The target is YabP, a sporulation protein from Clostridia. Its binding site consists mainly of β-strands and adjoining loops, where hydrophobic side chains lie alongside polar and acidic ones. The binder is a 93-residue minibinder. All structures and changes in binding described here come from computational prediction, and none was measured in the laboratory.

Target sequence: MPAKEPEPKKIVKDVPHTVVMQNRERMTITGVNDVESFNEEIISVSTSVGYVIVKGTGLHINKLSLDDGELMVEGYIDGLNYTDKIDSHGKTSGFLGKMFK

Starting binder sequence: PPYPPKDVAKAIFDFPKEDFEKAKELVKKHPELSKEPFLQKFLEGDYNGNVKPESKEQFDLFMDFAKKNGLKVNSILIRDKKGKAYVVLGPFQ

Here is the predicted structure of the unmutated complex.
Amino acid sequence: MPAKEPEPKKIVKDVPHTVVMQNRERMTITGVNDVESFNEEIISVSTSVGYVIVKGTGLHINKLSLDDGELMVEGYIDGLNYTDKIDSHGKTSGFLGKMFK
Amino acid sequence: PPYPPKDVAKAIFDFPKEDFEKAKELVKKHPELSKEPFLQKFLEGDYNGNVKPESKEQFDLFMDFAKKNGLKVNSILIRDKKGKAYVVLGPFQ
């Protein structure tokens, strides 16, 4: 019988999150929802698994495709950190919730 | 992609570090800029804060200001009204 699933049609960005780094000079990130901020030293990215902060020097965005959820960063890369919202009181309290789940 | 953009839904300006500081000082001195919400957010942020226009009008307002004051811009991330995003590299003089 009939399938009546008039389904959602807009959101299709179920790209898995990956990070590939080459020579500490090029980083390709998938699962990207948006770029929040960027400059030569810090790039902040919203991804399917949280915020990703890329730190380095001479950083620039080489390619960006939000349709494919893909971002390519070039420069000299020092590191990459994941983070979530920080409580207004600024302590480590918010991090404990992540450790349990 | 062509520059200047025909439409802008969102943009993010990337400055050299020195020009980032100059931009903050200039915006503070110009009330017609510092009252804009997108520039108030810029003034409140550290080095990871950006100037983020949310319309073509805000984009043009800030870009004209940047050019008149000799602010260098490394690149601009632009999202158009269709949702497509791209980066335009400087210089923009």

In the starting model, the binder's strands cover target Val35, Phe38, Ile61, Leu64 and Leu66, while a binder loop runs along target residues from Glu36 to Ile42. Each trial makes one substitution in the baseline, meaning the best binder so far, which changes only when a substitution is said to be retained.

## Trial 1: Asn48Thr

Asn48Thr is a predicted improvement on the starting baseline. Both side chains rest against target Ile42 from the binder's loop. The methyl group of threonine may suit this hydrophobic neighbor better than an amide does, although no new contact appears. Thr48 is retained.

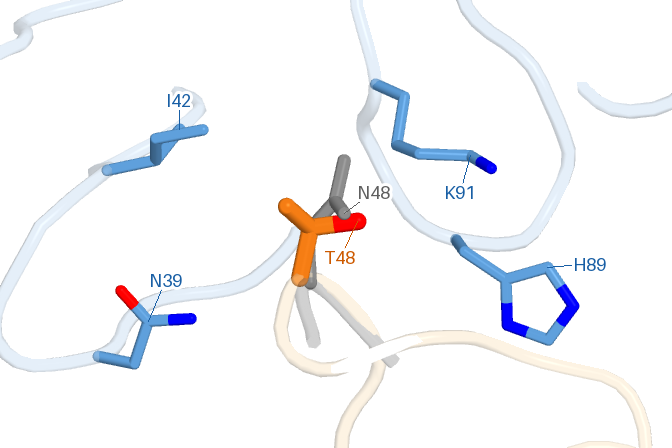
Asn48Thr near target Asn39, Ile42, His89 and Lys91, with the old binder laid onto the new pose, the old side chain gray, the new one orange and target residues blue. Each close-up shows one of several predicted models, with close polar atoms joined by dashes; only those that persist from model to model count as bonds in the text.

## Trial 2: Tyr47Asp

The computed effect of Tyr47Asp on binding is unfavorable. The loop tyrosine lies against target Asn39 and Glu41 and hydrogen-bonds to Asn39 through its backbone. Aspartate instead touches target Phe100 and forms a salt bridge with target Lys91, which apparently does not compensate for the lost contacts.

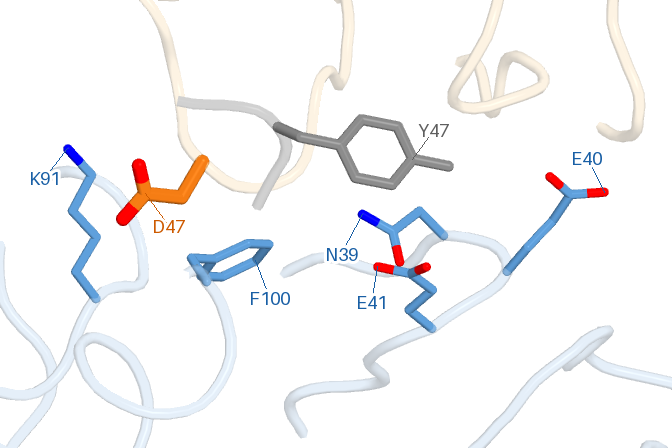
Tyr47Asp with target Asn39, Glu40, Glu41, Lys91 and Phe100.

## Trial 3: Leu77Ala

Computationally, the binder carrying Leu77Ala binds less well than the baseline. From the binder's second strand, leucine reaches target Val35, Phe38 and Leu64, whereas alanine reaches only Phe38. The pose shifts and binder Val87 meets target Leu64, but the hydrophobic patch is probably left underfilled.

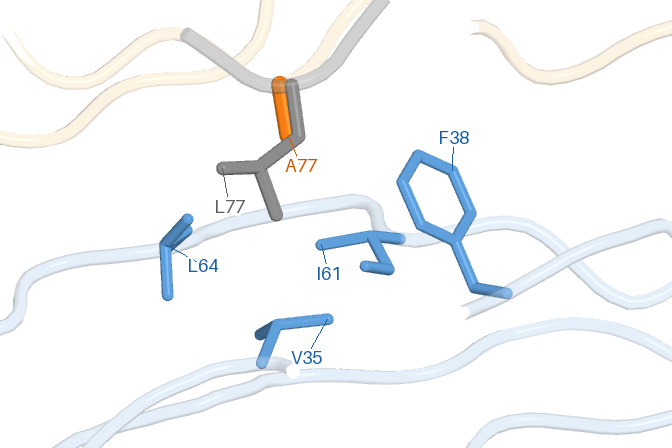
Leu77Ala with target Val35, Phe38, Ile61 and Leu64.

## Trial 4: Ala85Ser

With Ala85Ser, affinity is expected to decrease. Either residue at this third-strand position contacts target Leu64 and Leu66. Placing a hydroxyl against two leucines plausibly carries a desolvation cost, outweighing a new hydrogen bond from binder Lys10 to the backbone of target Val35.

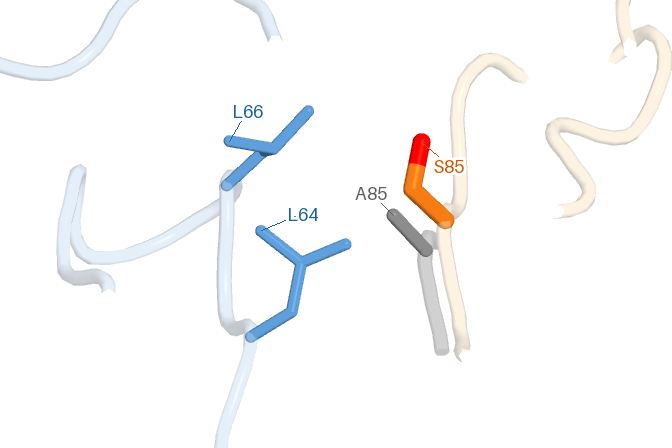
Ala85Ser with target Leu64 and Leu66.

## Trial 5: Leu89Lys

Leu89Lys produces tighter predicted binding than the baseline. Leucine, on the binder's third strand, has no persistent target contact, but lysine hydrogen-bonds to target Asn62. Binder Tyr47 also gains a hydrogen bond to the backbone of target Glu40. A long side chain with a donor at its tip seems suited to this polar spot, and Lys89 is retained.

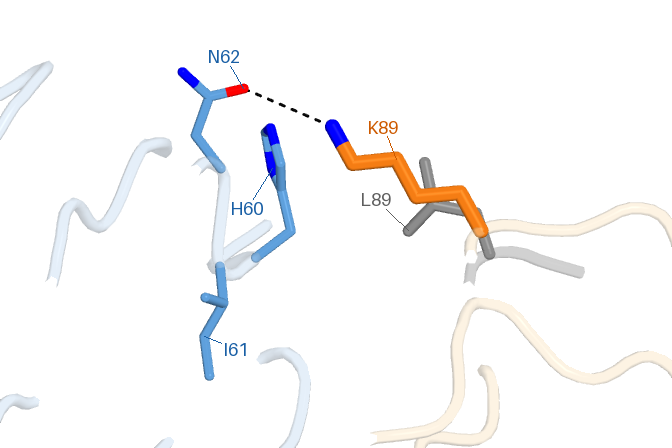
Leu89Lys with target His60, Ile61 and Asn62.

## Trial 6: Asp14Lys

Asp14Lys is a large predicted regression from the baseline. Aspartate, on the binder's first strand, sits against target Phe38 and Asn39. Lysine keeps both, touches target Glu40 and hydrogen-bonds to the backbone of target Leu59. However, binder Tyr47 loses its packing against target Asn39 and Glu41 and its bond to Glu40, suggesting that the local gains come at the loop's expense.

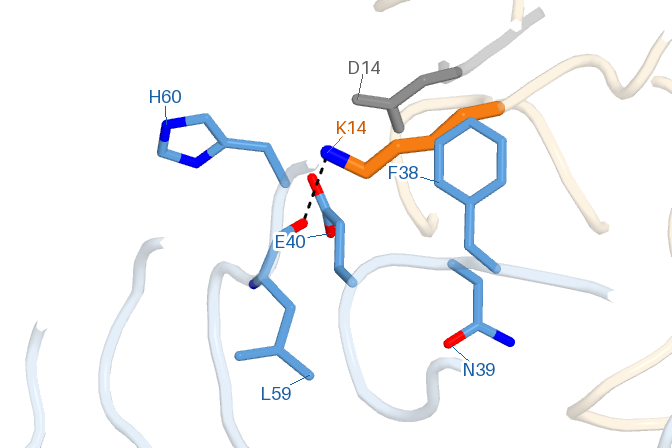
Asp14Lys with target Phe38, Asn39, Glu40, Leu59 and His60.

## Trial 7: Asn50Val

The modelled effect of Asn50Val on binding is unfavorable. The loop asparagine contacts target Ser37 and hydrogen-bonds to the backbone of target Phe38. Valine only grazes these residues and target His89. Its side chain cannot form a hydrogen bond, which likely accounts for the loss.

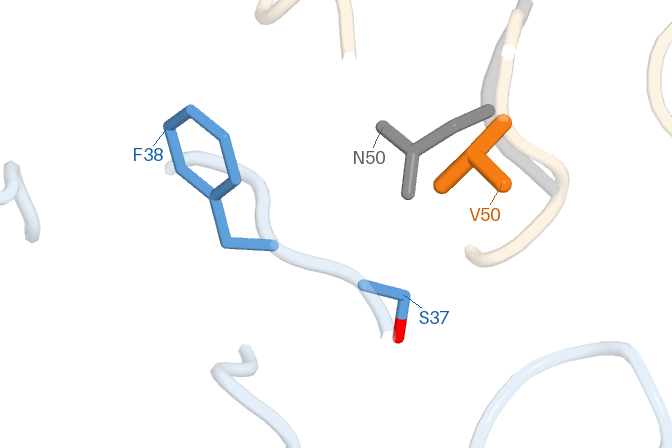
Asn50Val with target Ser37 and Phe38.

## Trial 8: Lys84Arg

Computationally, the binder carrying Lys84Arg binds comparably to the baseline. The third-strand lysine forms a salt bridge with target Asp67, which arginine scarcely touches, and binder Tyr47 loses its bond to the backbone of target Glu40. These interactions may contribute little, or the conserved positive charge may suffice. The baseline keeps Lys84.

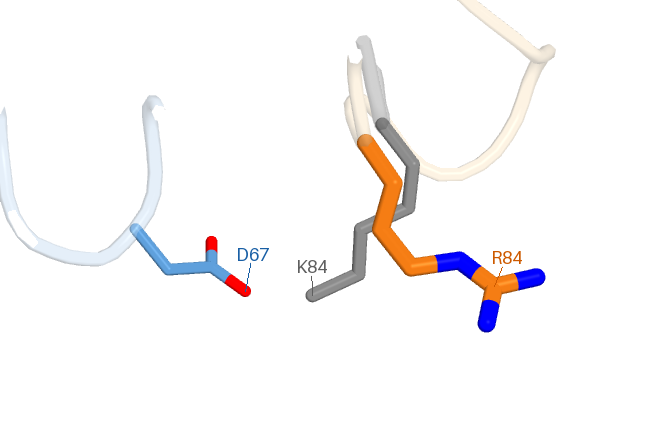
Lys84Arg with target Asp67.

## Trial 9: Phe13Asn

With Phe13Asn, affinity is expected to fall sharply. The first-strand phenylalanine only brushes target Phe38, yet the asparagine variant cannot be placed reliably on the target. So slight a contact does not explain the result; the ring may instead support the binder's own fold.

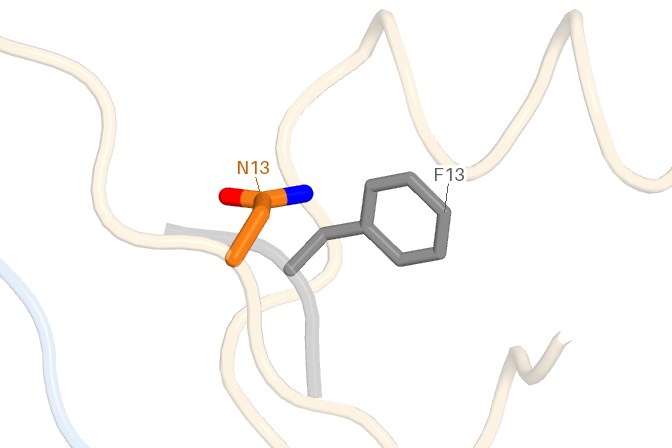
Phe13Asn, with no target residue close enough to be drawn.

## Trial 10: Leu77Gln

Leu77Gln produces looser predicted binding than the baseline. Glutamine preserves leucine's contacts with target Phe38 and Leu64 but loses Val35. Together with the alanine result, this suggests that the position needs both bulk and hydrophobicity.

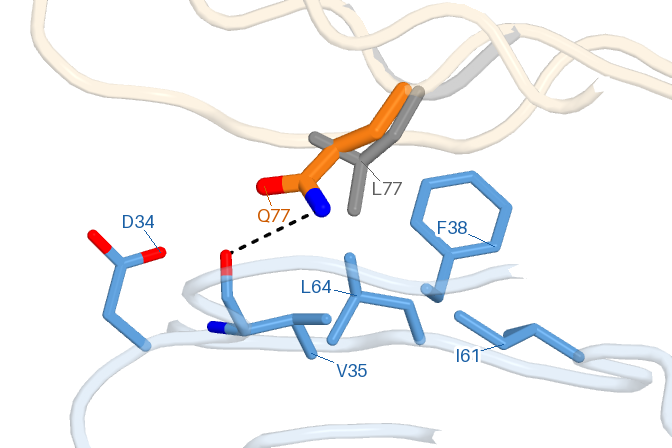
Leu77Gln with target Asp34, Val35, Phe38, Ile61 and Leu64.

## Trial 11: Tyr47Trp

Tyr47Trp is a predicted improvement on the baseline. Tryptophan keeps the backbone hydrogen bond to target Asn39 and the packing against Asn39 and Glu41, while exchanging tyrosine's bond to the Glu40 backbone for one to Glu41. The indole offers a broad face and an NH donor, which plausibly suit this acidic target loop. Although binder Lys89 loses its bond to target Asn62, Trp47 is retained.

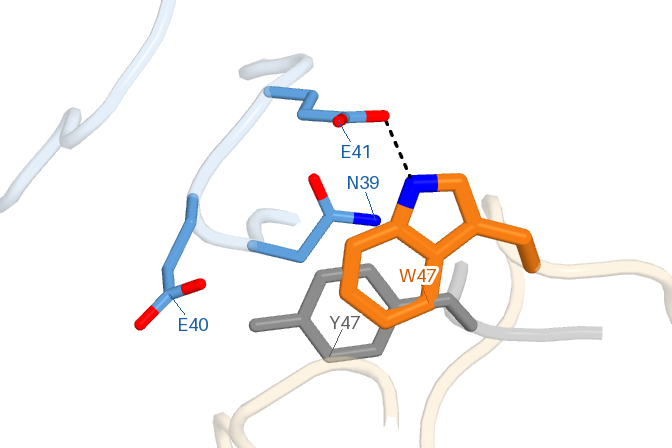
Tyr47Trp with target Asn39, Glu40 and Glu41.

## Trial 12: Asp14Val

The computed effect of Asp14Val on binding is strongly unfavorable. In this baseline aspartate contacts target Phe38, and valine adds Asn39. Meanwhile, binder Trp47 loses its hydrogen bonds to target Asn39 and Glu41. As with lysine, replacing Asp14 appears to unsettle the binder loop's hold on the target.

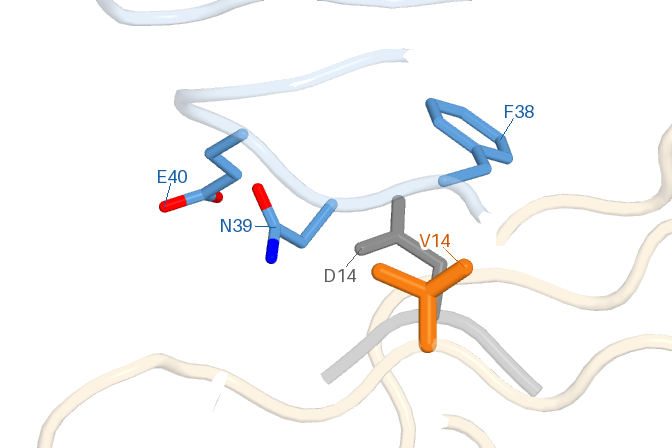
Asp14Val with target Phe38, Asn39 and Glu40.

## Trial 13: Lys10Met

Computationally, the binder carrying Lys10Met binds far less well than the baseline. The first-strand lysine, salt-bridged to target Asp34 in the starting model, now makes only marginal contact with it, and methionine has no lasting target contact. Binder Trp47 loses its bond to target Glu41, while binder Asp14 and Lys17 gain contacts with target Asn39 and Glu41, respectively. Losing a positive charge near an acidic surface may matter, but the contacts hardly explain the size of the effect.

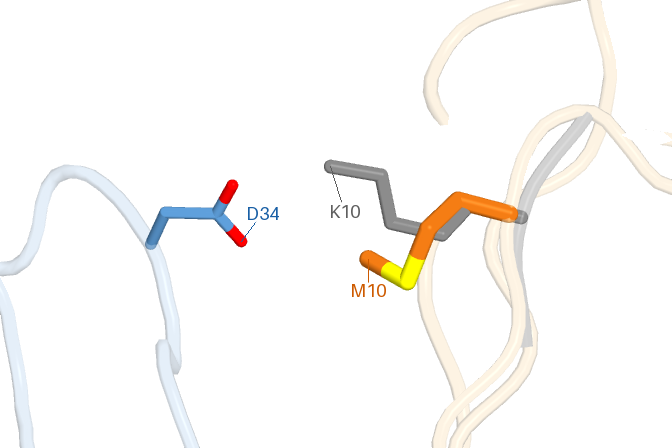
Lys10Met with target Asp34.

## Trial 14: Asp14Leu

With Asp14Leu, affinity is expected to drop steeply. Aspartate rests against target Phe38, whereas the leucine variant yields no trustworthy pose from which to read contacts. Since lysine, valine and leucine all fare badly, a short, acidic side chain seems important here despite the aromatic neighbor.

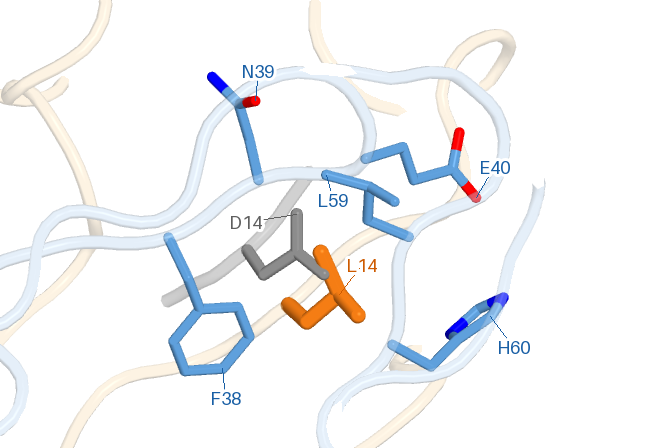
Asp14Leu with target Phe38, Asn39, Glu40, Leu59 and His60.

## Trial 15: Asn74His

Asn74His produces much looser predicted binding than the baseline. Both residues hydrogen-bond to target Glu40 from the binder's second strand, and histidine also presses against it. The contacts do not account for the loss, though the larger ring may fit poorly.

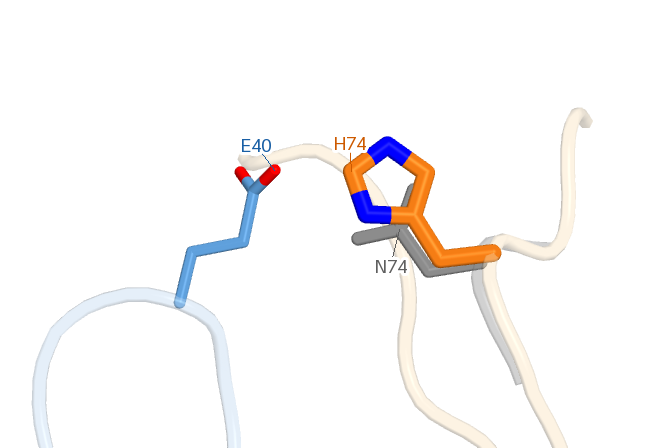
Asn74His with target Glu40.

## Trial 16: Lys17Phe

Lys17Phe is a large predicted regression from the baseline. Lysine, in the binder's first helix, lightly touches target Glu40 and Glu41. Phenylalanine lies against Glu41 and makes a backbone hydrogen bond to Glu40, while binder Trp47 gains contact with target Ile42 but loses its bond to Glu41. The added contacts probably cannot replace a positive charge beside two glutamates.

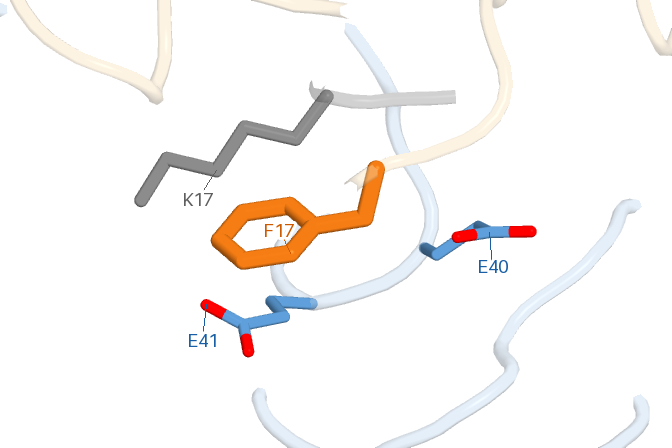
Lys17Phe with target Glu40 and Glu41.

## Trial 17: Lys89Thr

The modelled effect of Lys89Thr on binding is unfavorable. Lysine now only skims target His60, Ile61 and Asn62, and threonine makes no consistent target contact. Binder Trp47 again loses its bond to target Glu41. Lysine's advantage over both leucine and threonine may therefore lie in reach or charge more than in a single hydrogen bond.

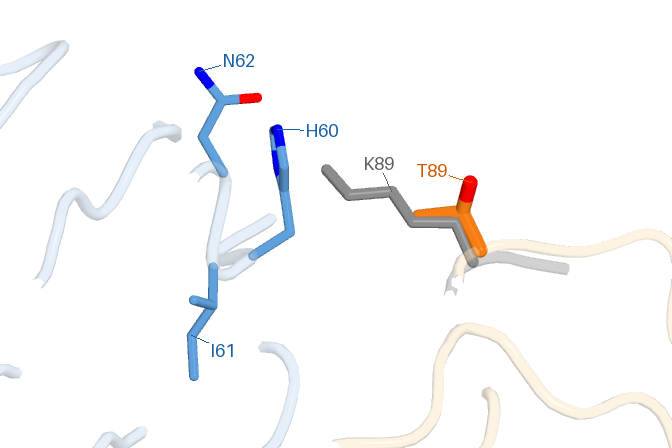
Lys89Thr with target His60, Ile61 and Asn62.

## Trial 18: Ile12Leu

Computationally, the binder carrying Ile12Leu binds less well than the baseline. Leucine keeps this first-strand position's contact with target Phe38 and adds Ser37, but the bond between binder Trp47 and target Glu41 disappears. The β-branched isoleucine may hold the strand in a better shape.

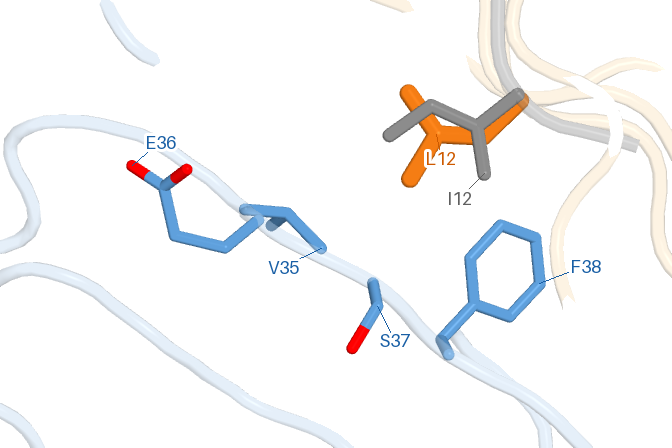
Ile12Leu with target Val35, Glu36, Ser37 and Phe38.

## The resulting design

The best design carries Asn48Thr, Leu89Lys and Tyr47Trp. It is predicted to bind far better than the starting binder, and its interface is modelled with confidence.

Final binder sequence: PPYPPKDVAKAIFDFPKEDFEKAKELVKKHPELSKEPFLQKFLEGDWTGNVKPESKEQFDLFMDFAKKNGLKVNSILIRDKKGKAYVVKGPFQ

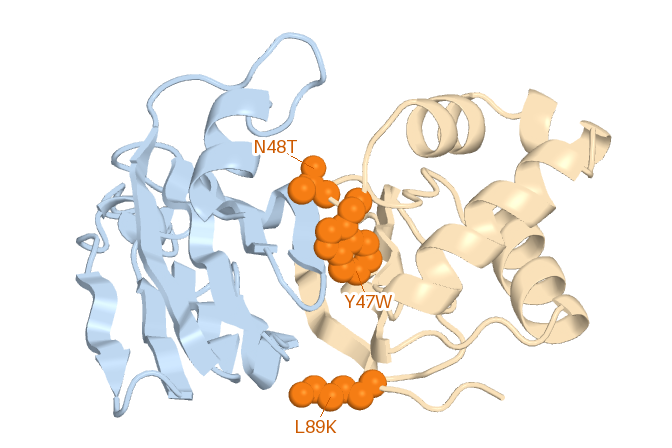
The whole final complex, with the target pale blue, the binder pale orange and side chains that differ from the start as orange spheres.

## What YabP wants from a binder

The predictions favor hydrophobic strand residues against the target's nonpolar patch: binder Ile12 on target Phe38, Leu77 across target Val35, Phe38 and Leu64, and Ala85 against target Leu64 and Leu66. In the binder's loop, they favor tryptophan at position 47 against target Asn39 and Glu41, threonine at 48 beside target Ile42, and asparagine at 50 to bond with the target backbone. They also favor lysines at binder positions 10 and 17, near target carboxylates, and at 89, near target Asn62. Binder Asp46, Lys52, Arg79 and Val87 contact target Lys91, Glu36, Asp34 and Ile61, respectively, but their importance is untested.

The largest predicted losses follow replacement of binder Lys10, Phe13, Asp14, Lys17 or Asn74, so these are best preserved even where their contacts look modest. The predictions also argue against shrinking Leu77, putting polar groups on the hydrophobic patch, and gaining contacts elsewhere at the cost of those made by the binder's aromatic residue 47.